# A nanobody against a Planctomycetota PqqD family protein

The surface covered by the nanobody combined the face of a β-sheet, an exposed strand edge and an adjoining hydrophobic patch between helices. The target was a PqqD family protein from Planctomycetota, possibly a single domain of it. All structures and binding effects described here were computed, and none was measured.

Target sequence: MSNKQCAFVKRGKNTCRNPAIEGFDFCKSHIDQIDSVLRYKVPDHVRLESSSNELGFIFDANLGHVYYLNTPGTYIFSLMKENKPLPEIVRMVSKRYRVDSTKVLSDFRDFYNNLVDLGLIAKHEAS

Starting nanobody: QVQLVETGGGLVQAGGSLRLSCVASGGLSSFFYVGWFRQAPGKERDFVAGIFLGDGKTYYQDSVKGRFTISRDNAKNTVYLQMNSLKPEDTAVYYCKAQGYDDDGLLSDKDVWGRGTLVTVSS

The predicted pose of the binder on its target:
């Protein structure tokens, strides 16, 4: 966990004393608030492809670039394409791979940043 | 260290055909995808066609669909681009790119580029 305090606010007052998750403004108990901060859209030309061995690839049909996904990456990206809320993605991945939700969220943040840097998702400002 | 070598470029009349070859010096087994790209003078490098080496699924840029065919021969560690009904606008340096596996993290972008082969289509 990071050194900073969870930014959760109830009735205009910060009421959470838990440390925030590394790289986020909120703690594990307020993970739903993280969804409101991370906004994105997977463009229609960015496709998820899979092989007979359950390996996944992202194919950018406009640029012709392909990116390898390991098995958890394939699962996470498929959920992103389905527009699953981030808290649900974290819960489903944590259950499927028996990994702590804090670790899942950290991995998702790194994955998200990589996808943005590669132009595979468009950052969408919070409304 | 794997290297990709393109061959088969040259001068051809409009309406003609060429077959490009992309040979992987260390074999194709370390790659899961090969793409052909082209760059005309003063332009960005554009996608042409791609093939997944596992299931053989192919993709084509709209401008070449029906005229170009990508294929592979795993025994020869070679990916081909058959170019038919060539037009002057197909004139470019053609590059192959191979995408390899990477075990680091959830996502990887590990590729190798060839040096390119020139295709000139005269009117």
């Amino acid at each position: 966990m990071s050194n900073k305090q969870c930014a959760f606010v109830k009735r205009g007052k910060n009421t959470c004393r838990n440390p925030a998750i590394e790289g986020f403004d909120f703690c594990k108990s307020h993970i739903d608030q993280i969804d409101s901060v991370l906004r994105y859209k997977v463009p229609d030309h960015v496709r998820l492809e899979s092989s007979s061995n359950e390996l996944g690839f992202i194919f950018d049909a406009n640029l012709g670039h392909v990116y390898y996904l390991n098995t958890p990456g394939t699962y996470i990206f498929s959920l992103m394409k389905e527009n699953k809320p981030l808290p649900e993605i974290v819960r489903m991945v944590s259950k499927r791979y028996r990994v702590d939700s804090t670790k899942v969220l950290s991995d998702f943040r790194d994955f998200y940043n990589n996808l943005v840097d590669l132009g595979l998702i468009a950052k969408h400002e919070a409304s | 260290q794997v290297q990709l070598v393109e061959t088969g470029g040259g001068l051809v009349q409009a309406g003609g055909s060429l077959r490009l070859s992309c040979v992987a010096s260390g074999g194709l087994s370390s790659f899961f995808y090969v793409g052909w790209f082209r760059q005309a003078p003063g332009k960005e490098r554009d996608f042409v066609a791609g093939i997944f080496l596992g299931d053989g699924k192919t993709y084509y840029q709209d401008s070449v669909k029906g005229r170009f065919t990508i294929s592979r021969d795993n025994a020869k560690n070679t990916v081909y681009l058959q170019m038919n009904s060539l037009k002057p606008e197909d004139t470019a340096v053609y590059y192959c790119k191979a995408q390899g596996y990477d075990d680091d993290g959830l996502l990887s972008d590990k590729d190798v580029w060839g040096r390119g082969t020139l295709v000139t289509v005269s009117s």

Numbering runs sequentially along each chain and follows no antibody scheme. The starting design served as the first lead, and each candidate was built on the best design up to that point.

## CDR3 and the strand edge

The first change, L107I, altered a CDR3 leucine that rested against target Tyr67, Leu69, Phe111 and Leu118. Compared with the starting design, it was predicted to preserve affinity. Isoleucine reached the same residues, suggesting that this hydrophobic patch accepted either shape. Elsewhere, binder Lys97 lost its hydrogen bond to target His65. The lead stayed as it was.

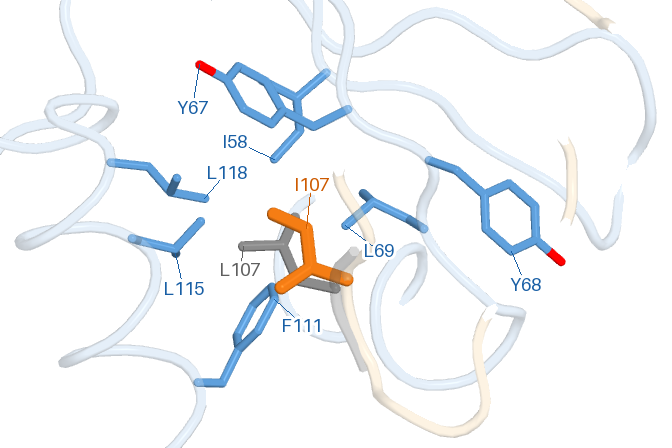
L107I near target Tyr67, Leu69, Phe111 and Leu118, with the old side chain gray, the new one orange and target residues blue. Only one of the repeated predictions is pictured each time, with dashes for its possible hydrogen bonds; the text follows the consensus of the predictions, so the two can differ.

D109T replaced a CDR3 aspartate lying against target Tyr67. In this variant, the binder's modelled hold was much stronger, and it became the current lead. Threonine only grazed the target from His65 to Tyr68. Binder Gln99 gained hydrogen bonds to target His65 and the Val66 backbone, while CDR3 lost its backbone bonds to target Asn70. Removing a charge beside an aromatic ring may have helped, but the contacts did not explain so large a gain.

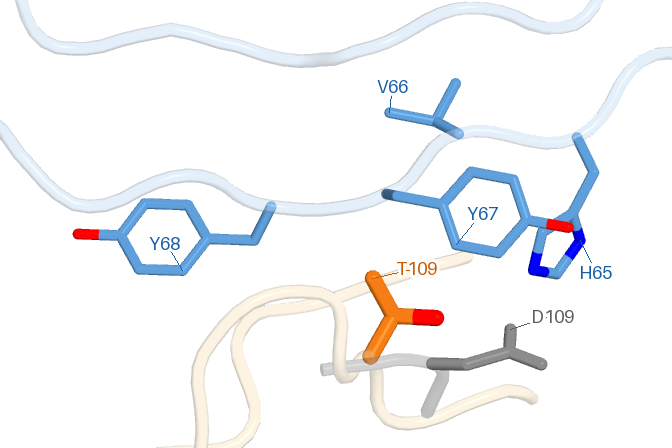
D109T beside target His65 through Tyr68, with the old binder laid onto the new pose.

Y59L+L106A+L107I changed CDR2 and CDR3 together. Binder Tyr59 had touched target Arg47 and Phe59 and hydrogen-bonded to Glu49. Binder Leu106 had met target Leu69, Asn70 and Phe111, with Leu107 in the hydrophobic patch. In silico, affinity declined relative to the current lead. The new Leu59 kept only target Phe59, Ala106 made little contact, and Ile107 shifted toward target Asn114. Lost polar and hydrophobic contacts could both have contributed.

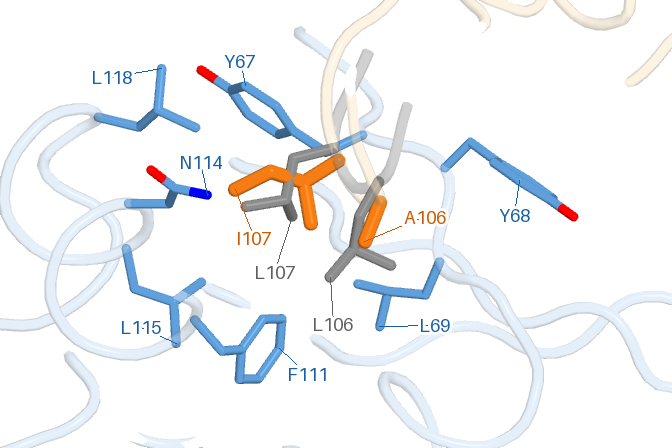
L107I and L106A near target Tyr68, Leu69, Phe111 and Asn114.

## The sheet face and the hydrophobic patch

Y33G removed a CDR1 side chain that lay on target Phe59, Gly64 and Val66 and hydrogen-bonded to the Gly64 backbone. The change was predicted to reduce affinity sharply, and no reliable binding pose emerged. Glycine probably left a gap over the sheet and may also have loosened the loop.

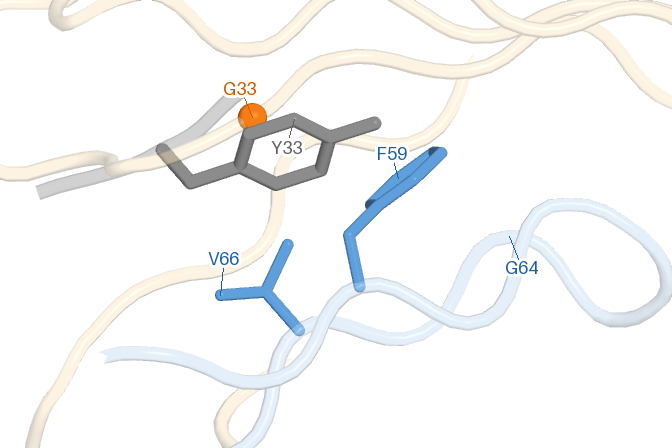
Y33G near target Phe59, Gly64 and Val66.

L107V shortened the leucine that contacted target Tyr67, Leu69, Phe111, Leu115 and Leu118, and whose backbone paired with Tyr68. The variant's computed hold was far weaker. Valine retained only target Tyr67 and Leu118, and the backbone bond disappeared. Since isoleucine had been tolerated earlier, insufficient reach was a likelier cause than branching near the backbone.

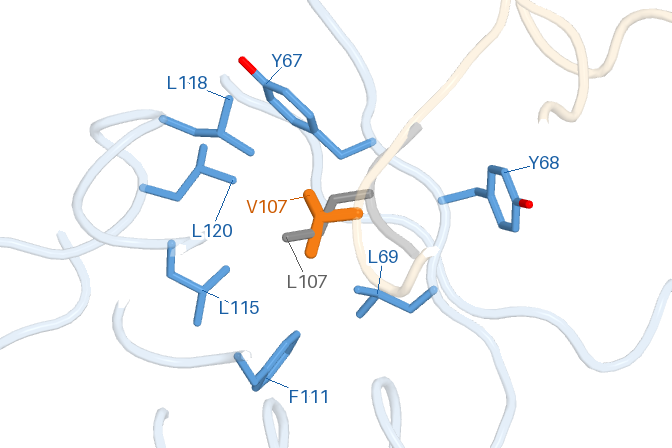
L107V near target Tyr67, Leu69, Phe111, Leu115 and Leu118.

F32L+Y59S replaced two binder rings: Phe32 in CDR1, on target Phe57 and Val66, and Tyr59, on target Arg47, Glu49 and Phe59. In silico, affinity fell far below that of the current lead. The complex could not be modelled with confidence. Both replacements offered less surface to the sheet, but their effects could not be separated.

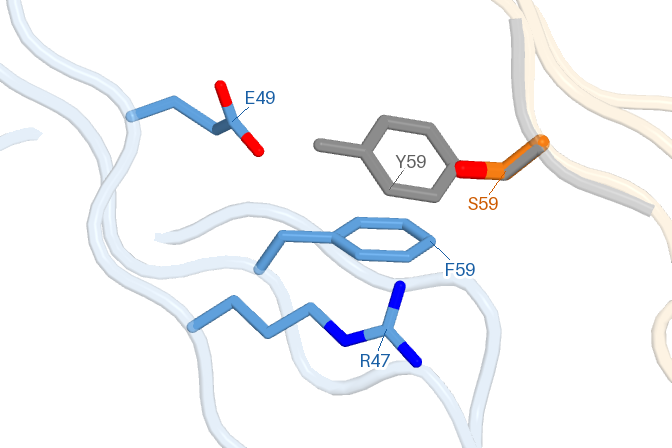
Y59S near target Arg47, Glu49 and Phe59, with the variant laid onto the earlier design's pose.

Y59I+L106F exchanged the same tyrosine, along with the leucine touching target Leu69, Asn70 and Phe111. The pair was predicted to lower affinity. Binder Ile59 kept only target Phe59, Phe106 no longer met target Leu69, and binder Tyr33 lost its hydrogen bond. Isoleucine could not bond to target Glu49, and the larger ring may have fitted poorly, so either change could have been responsible.

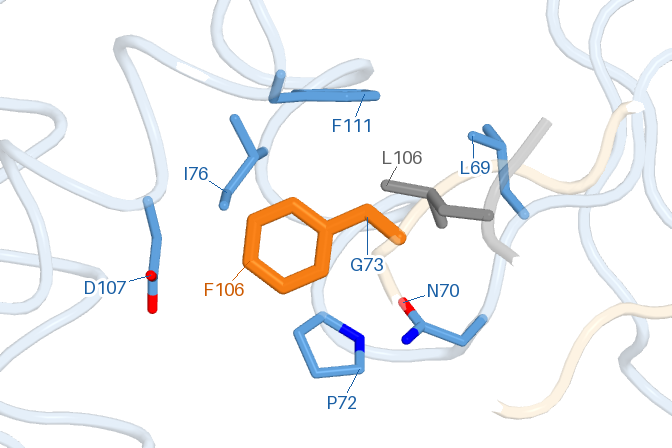
L106F near target Leu69, Asn70, Pro72 and Phe111.

Y33H+Y101H+G105F altered the tyrosine over target Phe59, Gly64 and Val66, a CDR3 tyrosine on target Phe57 and Tyr68, and a glycine that brushed Tyr68. This candidate's modelled hold was much weaker, with no dependable pose. Smaller, more polar histidines may have suited the sheet poorly, or phenylalanine may have restricted a bend that glycine allowed.

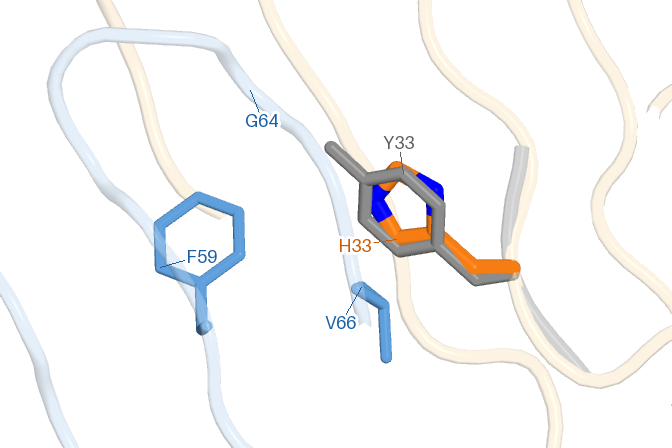
Y33H near target Phe59, Gly64 and Val66, with the variant laid onto the earlier design's pose.

F32M+Y33E+F52Y changed three binder aromatics surrounding target Val66, including Phe52 in CDR2, which also touched target Glu49 and Phe57. In silico, affinity dropped relative to the current lead, and the nanobody bound in a different pose. Met32 now met target Pro72 and Tyr97, Glu33 hydrogen-bonded to target Thr71, and Tyr52 lay against target Glu54, Arg96 and Tyr97. Placing a charge over the hydrophobic sheet may have disfavored the original site, though that change was not isolated.

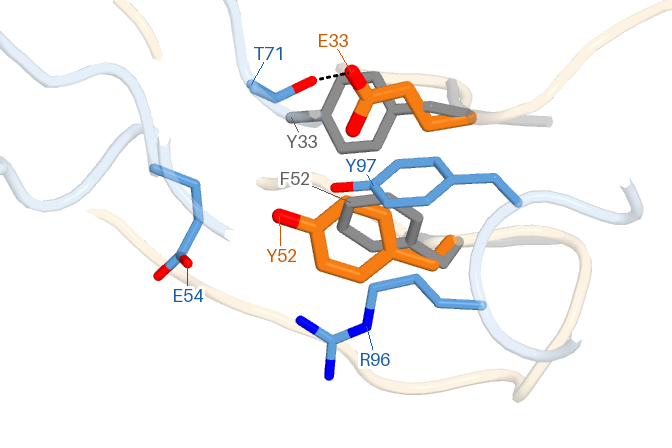
F52Y and Y33E near target Glu54, Thr71, Arg96 and Tyr97, with the old binder laid onto the new pose.

F32K+Y101W replaced the phenylalanine on target Phe57 and Val66 and the tyrosine on target Phe57 and Tyr68. The combination was predicted to reduce affinity greatly. Lys32 touched only target Tyr68, while Trp101 extended from Tyr68 to Asn70. CDR3 regained its backbone bonds to target Asn70, but neither new residue covered target Phe57, which may have outweighed that recovery.

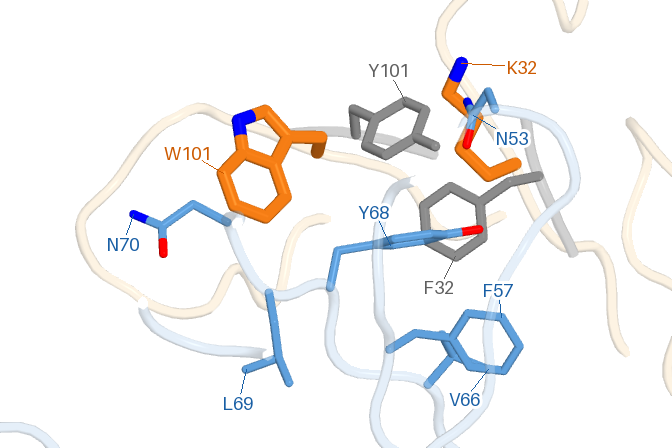
Y101W and F32K near target Phe57, Val66, Tyr68 and Asn70.

## CDR2 and the region around target Gly64

F52V+L107I trimmed the ring touching target Glu49, Phe57 and Val66 and reshaped the leucine in the hydrophobic patch. This variant's computed hold was stronger, and it became the current lead. Val52 touched only target Phe57, while Ile107 met target Tyr67, Leu69, Phe111 and Asn114. Binder Asp55 gained contact with target Ser51 and a hydrogen bond to the Ser52 backbone, although binder Tyr59 lost its bond to target Glu49. The smaller valine may have let CDR2 settle closer. L107I had been neutral in the starting design, but neither change was tested alone on the lead used here.

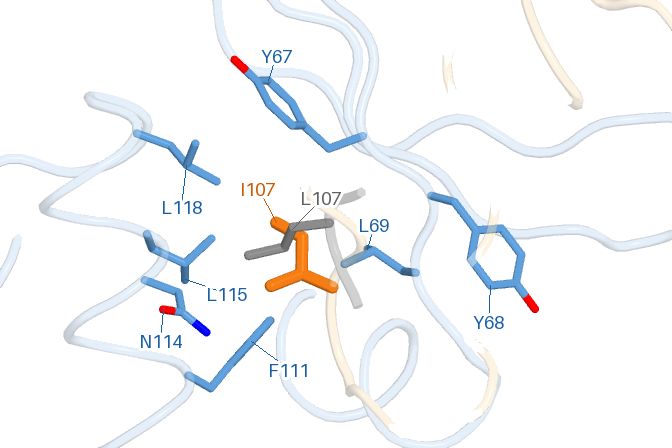
L107I near target Tyr67, Leu69, Phe111 and Asn114.

Y33F removed the hydroxyl from the tyrosine that touched target Val66 and bonded to the Gly64 backbone. In silico, affinity was on par with the current lead, which was retained. Phenylalanine stayed on target Val66, and binder Tyr59 recovered its bond to target Glu49. Set beside the glycine result, this suggested that the ring mattered more than the hydroxyl.

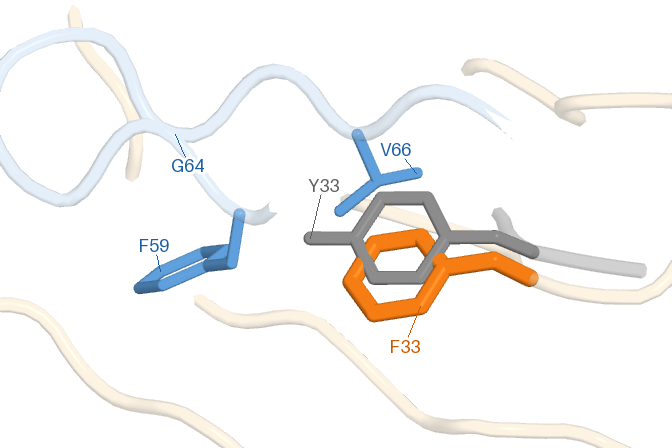
Y33F near target Phe59, Gly64 and Val66.

K57I+Y59D+D102S replaced a CDR2 lysine salt-bridged to target Glu49, the tyrosine now on target Phe57 and Phe59, and a CDR3 aspartate skimming target Tyr68. Together they were predicted to cut affinity severely, and the binder found no convincing pose. Removing a positive charge and adding a negative one near target Glu49 plausibly created repulsion, though no single change could be blamed.

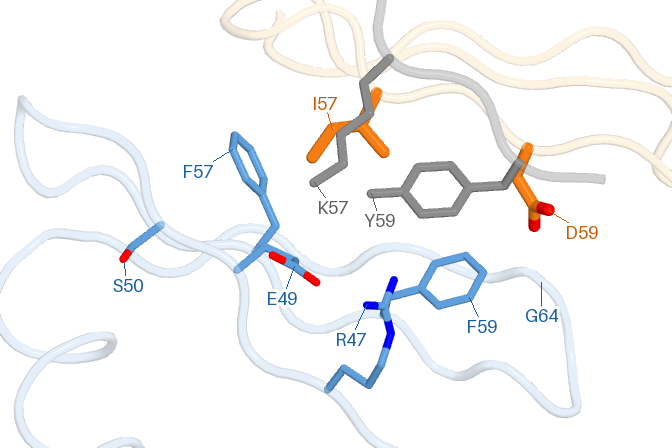
Y59D and K57I near target Arg47, Glu49, Phe57 and Phe59.

Y33L+D102T+G105Q changed the tyrosine at target Gly64 and Val66, the aspartate near target Tyr68, and the glycine whose backbone bonded to target Asn70. The candidate's modelled hold was far weaker, and its placement was uncertain. Losing the flat ring or the flexible glycine could have accounted for this.

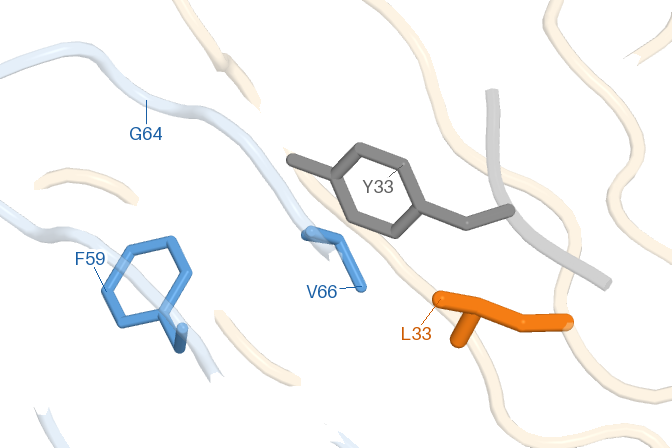
Y33L near target Phe59, Gly64 and Val66.

Y33W+S108L enlarged that same tyrosine and a CDR3 serine that touched target Tyr68 and paired with its backbone. In silico, affinity declined steeply, leaving no trustworthy pose. Leucine could in principle make the same backbone bond, so crowding by either new side chain was a plausible explanation.

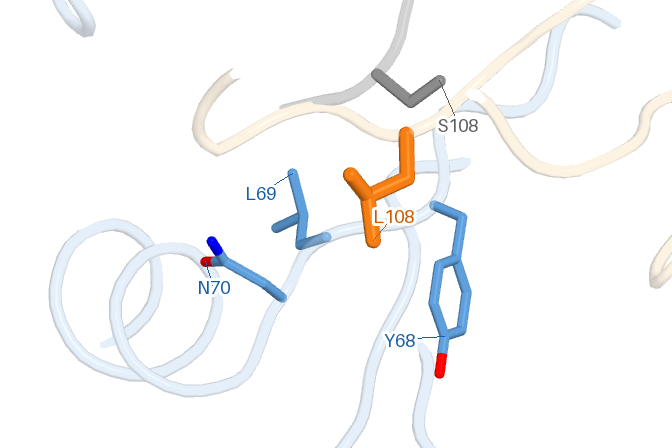
S108L near target Tyr68, Leu69 and Asn70.

## CDR3 from the helices to target Val66

D102V+L106G replaced the aspartate at the fringe of target Tyr68 and the leucine that lay on target Pro72, Gly73, Asp107 and Phe111 while pairing with the Asn70 backbone. The pair was predicted to weaken binding. Neither new residue kept a stable contact, and binder Asp55 lost its bond to target Ser52. The leucine had covered much more of the target, making its removal the likelier cause, although this was not tested alone.

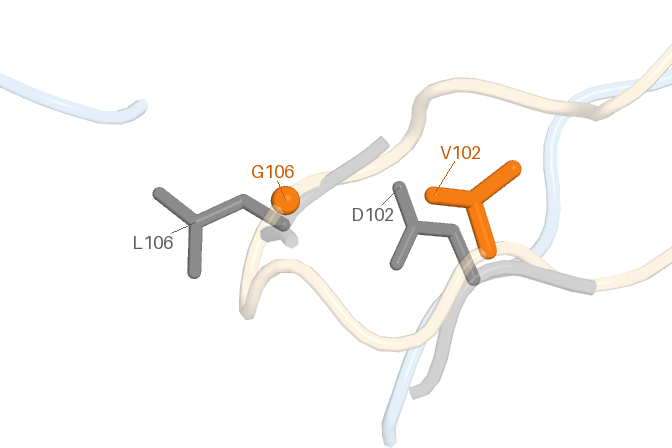
L106G and D102V, with the old binder laid onto the new pose and no target residue close enough to be drawn.

L28I+Y33F+Q99T changed a CDR1 leucine with no lasting target contact, the tyrosine at target Gly64 and Val66, and a CDR3 glutamine that touched Val66 and bonded to its backbone. The variant's computed hold was stronger, and it became the current lead. Ile28 remained off the interface, while Phe33 and Thr99 both rested on target Val66. Binder Thr109 now bonded to the Val66 backbone, and binder Tyr59 to target Glu49. The shorter Thr99 may have made room for Thr109. Y33F alone had been neutral, pointing to the other changes or the combination.

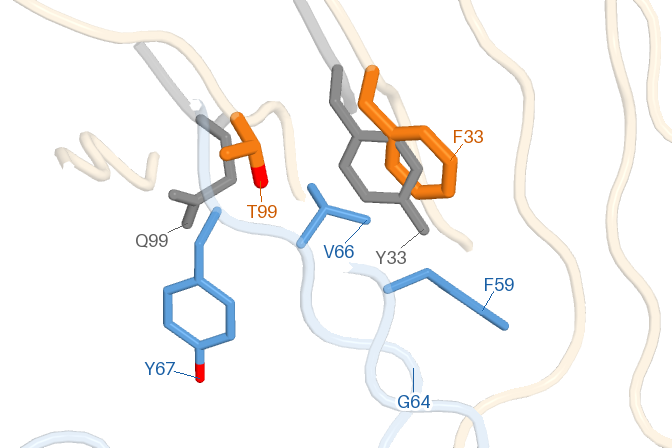
Y33F and Q99T near target Phe59, Gly64, Val66 and Tyr67.

## The complex as a whole

The best design carried L28I+Y33F+F52V+Q99T+L107I+D109T. Its predicted affinity was far above that of the starting nanobody, and its interface was modelled with confidence.

Final nanobody: QVQLVETGGGLVQAGGSLRLSCVASGGISSFFFVGWFRQAPGKERDFVAGIVLGDGKTYYQDSVKGRFTISRDNAKNTVYLQMNSLKPEDTAVYYCKATGYDDDGLISTKDVWGRGTLVTVSS

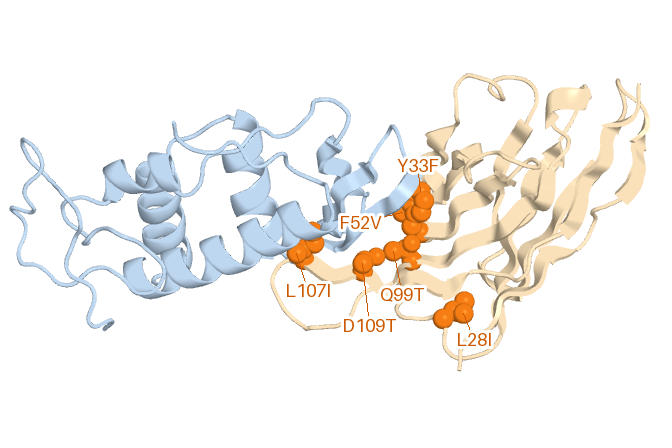
The final complex, with the target pale blue, the binder pale orange and side chains that differ from the start shown as orange spheres.

The predictions favored hydrophobic cover over target Phe57, Phe59, Val66 and Tyr68. An aromatic ring at binder position 33, either phenylalanine or tyrosine, had the most direct support. Keeping binder Phe32 and Tyr101 was also favored, though they were only changed in combinations. In CDR2, the best design paired a compact Val52 with Asp55 near target Ser52, and kept Lys57 and Tyr59 as partners for target Glu49.

Along the strand edge, the predictions favored CDR3 backbone bonds to target Tyr68 and Asn70, with Gly105 and Ser108 retained and threonine at positions 99 and 109. The hydrophobic patch around target Phe111 was best served by leucine at binder position 106 and leucine or isoleucine at 107.

The clearest things to avoid were glycine at binder position 33, valine at 107 and a return to aspartate at 109. Combined changes also argued, less directly, against charges at 32 or 33, an acid facing target Glu49, and replacing binder Tyr59 or Leu106.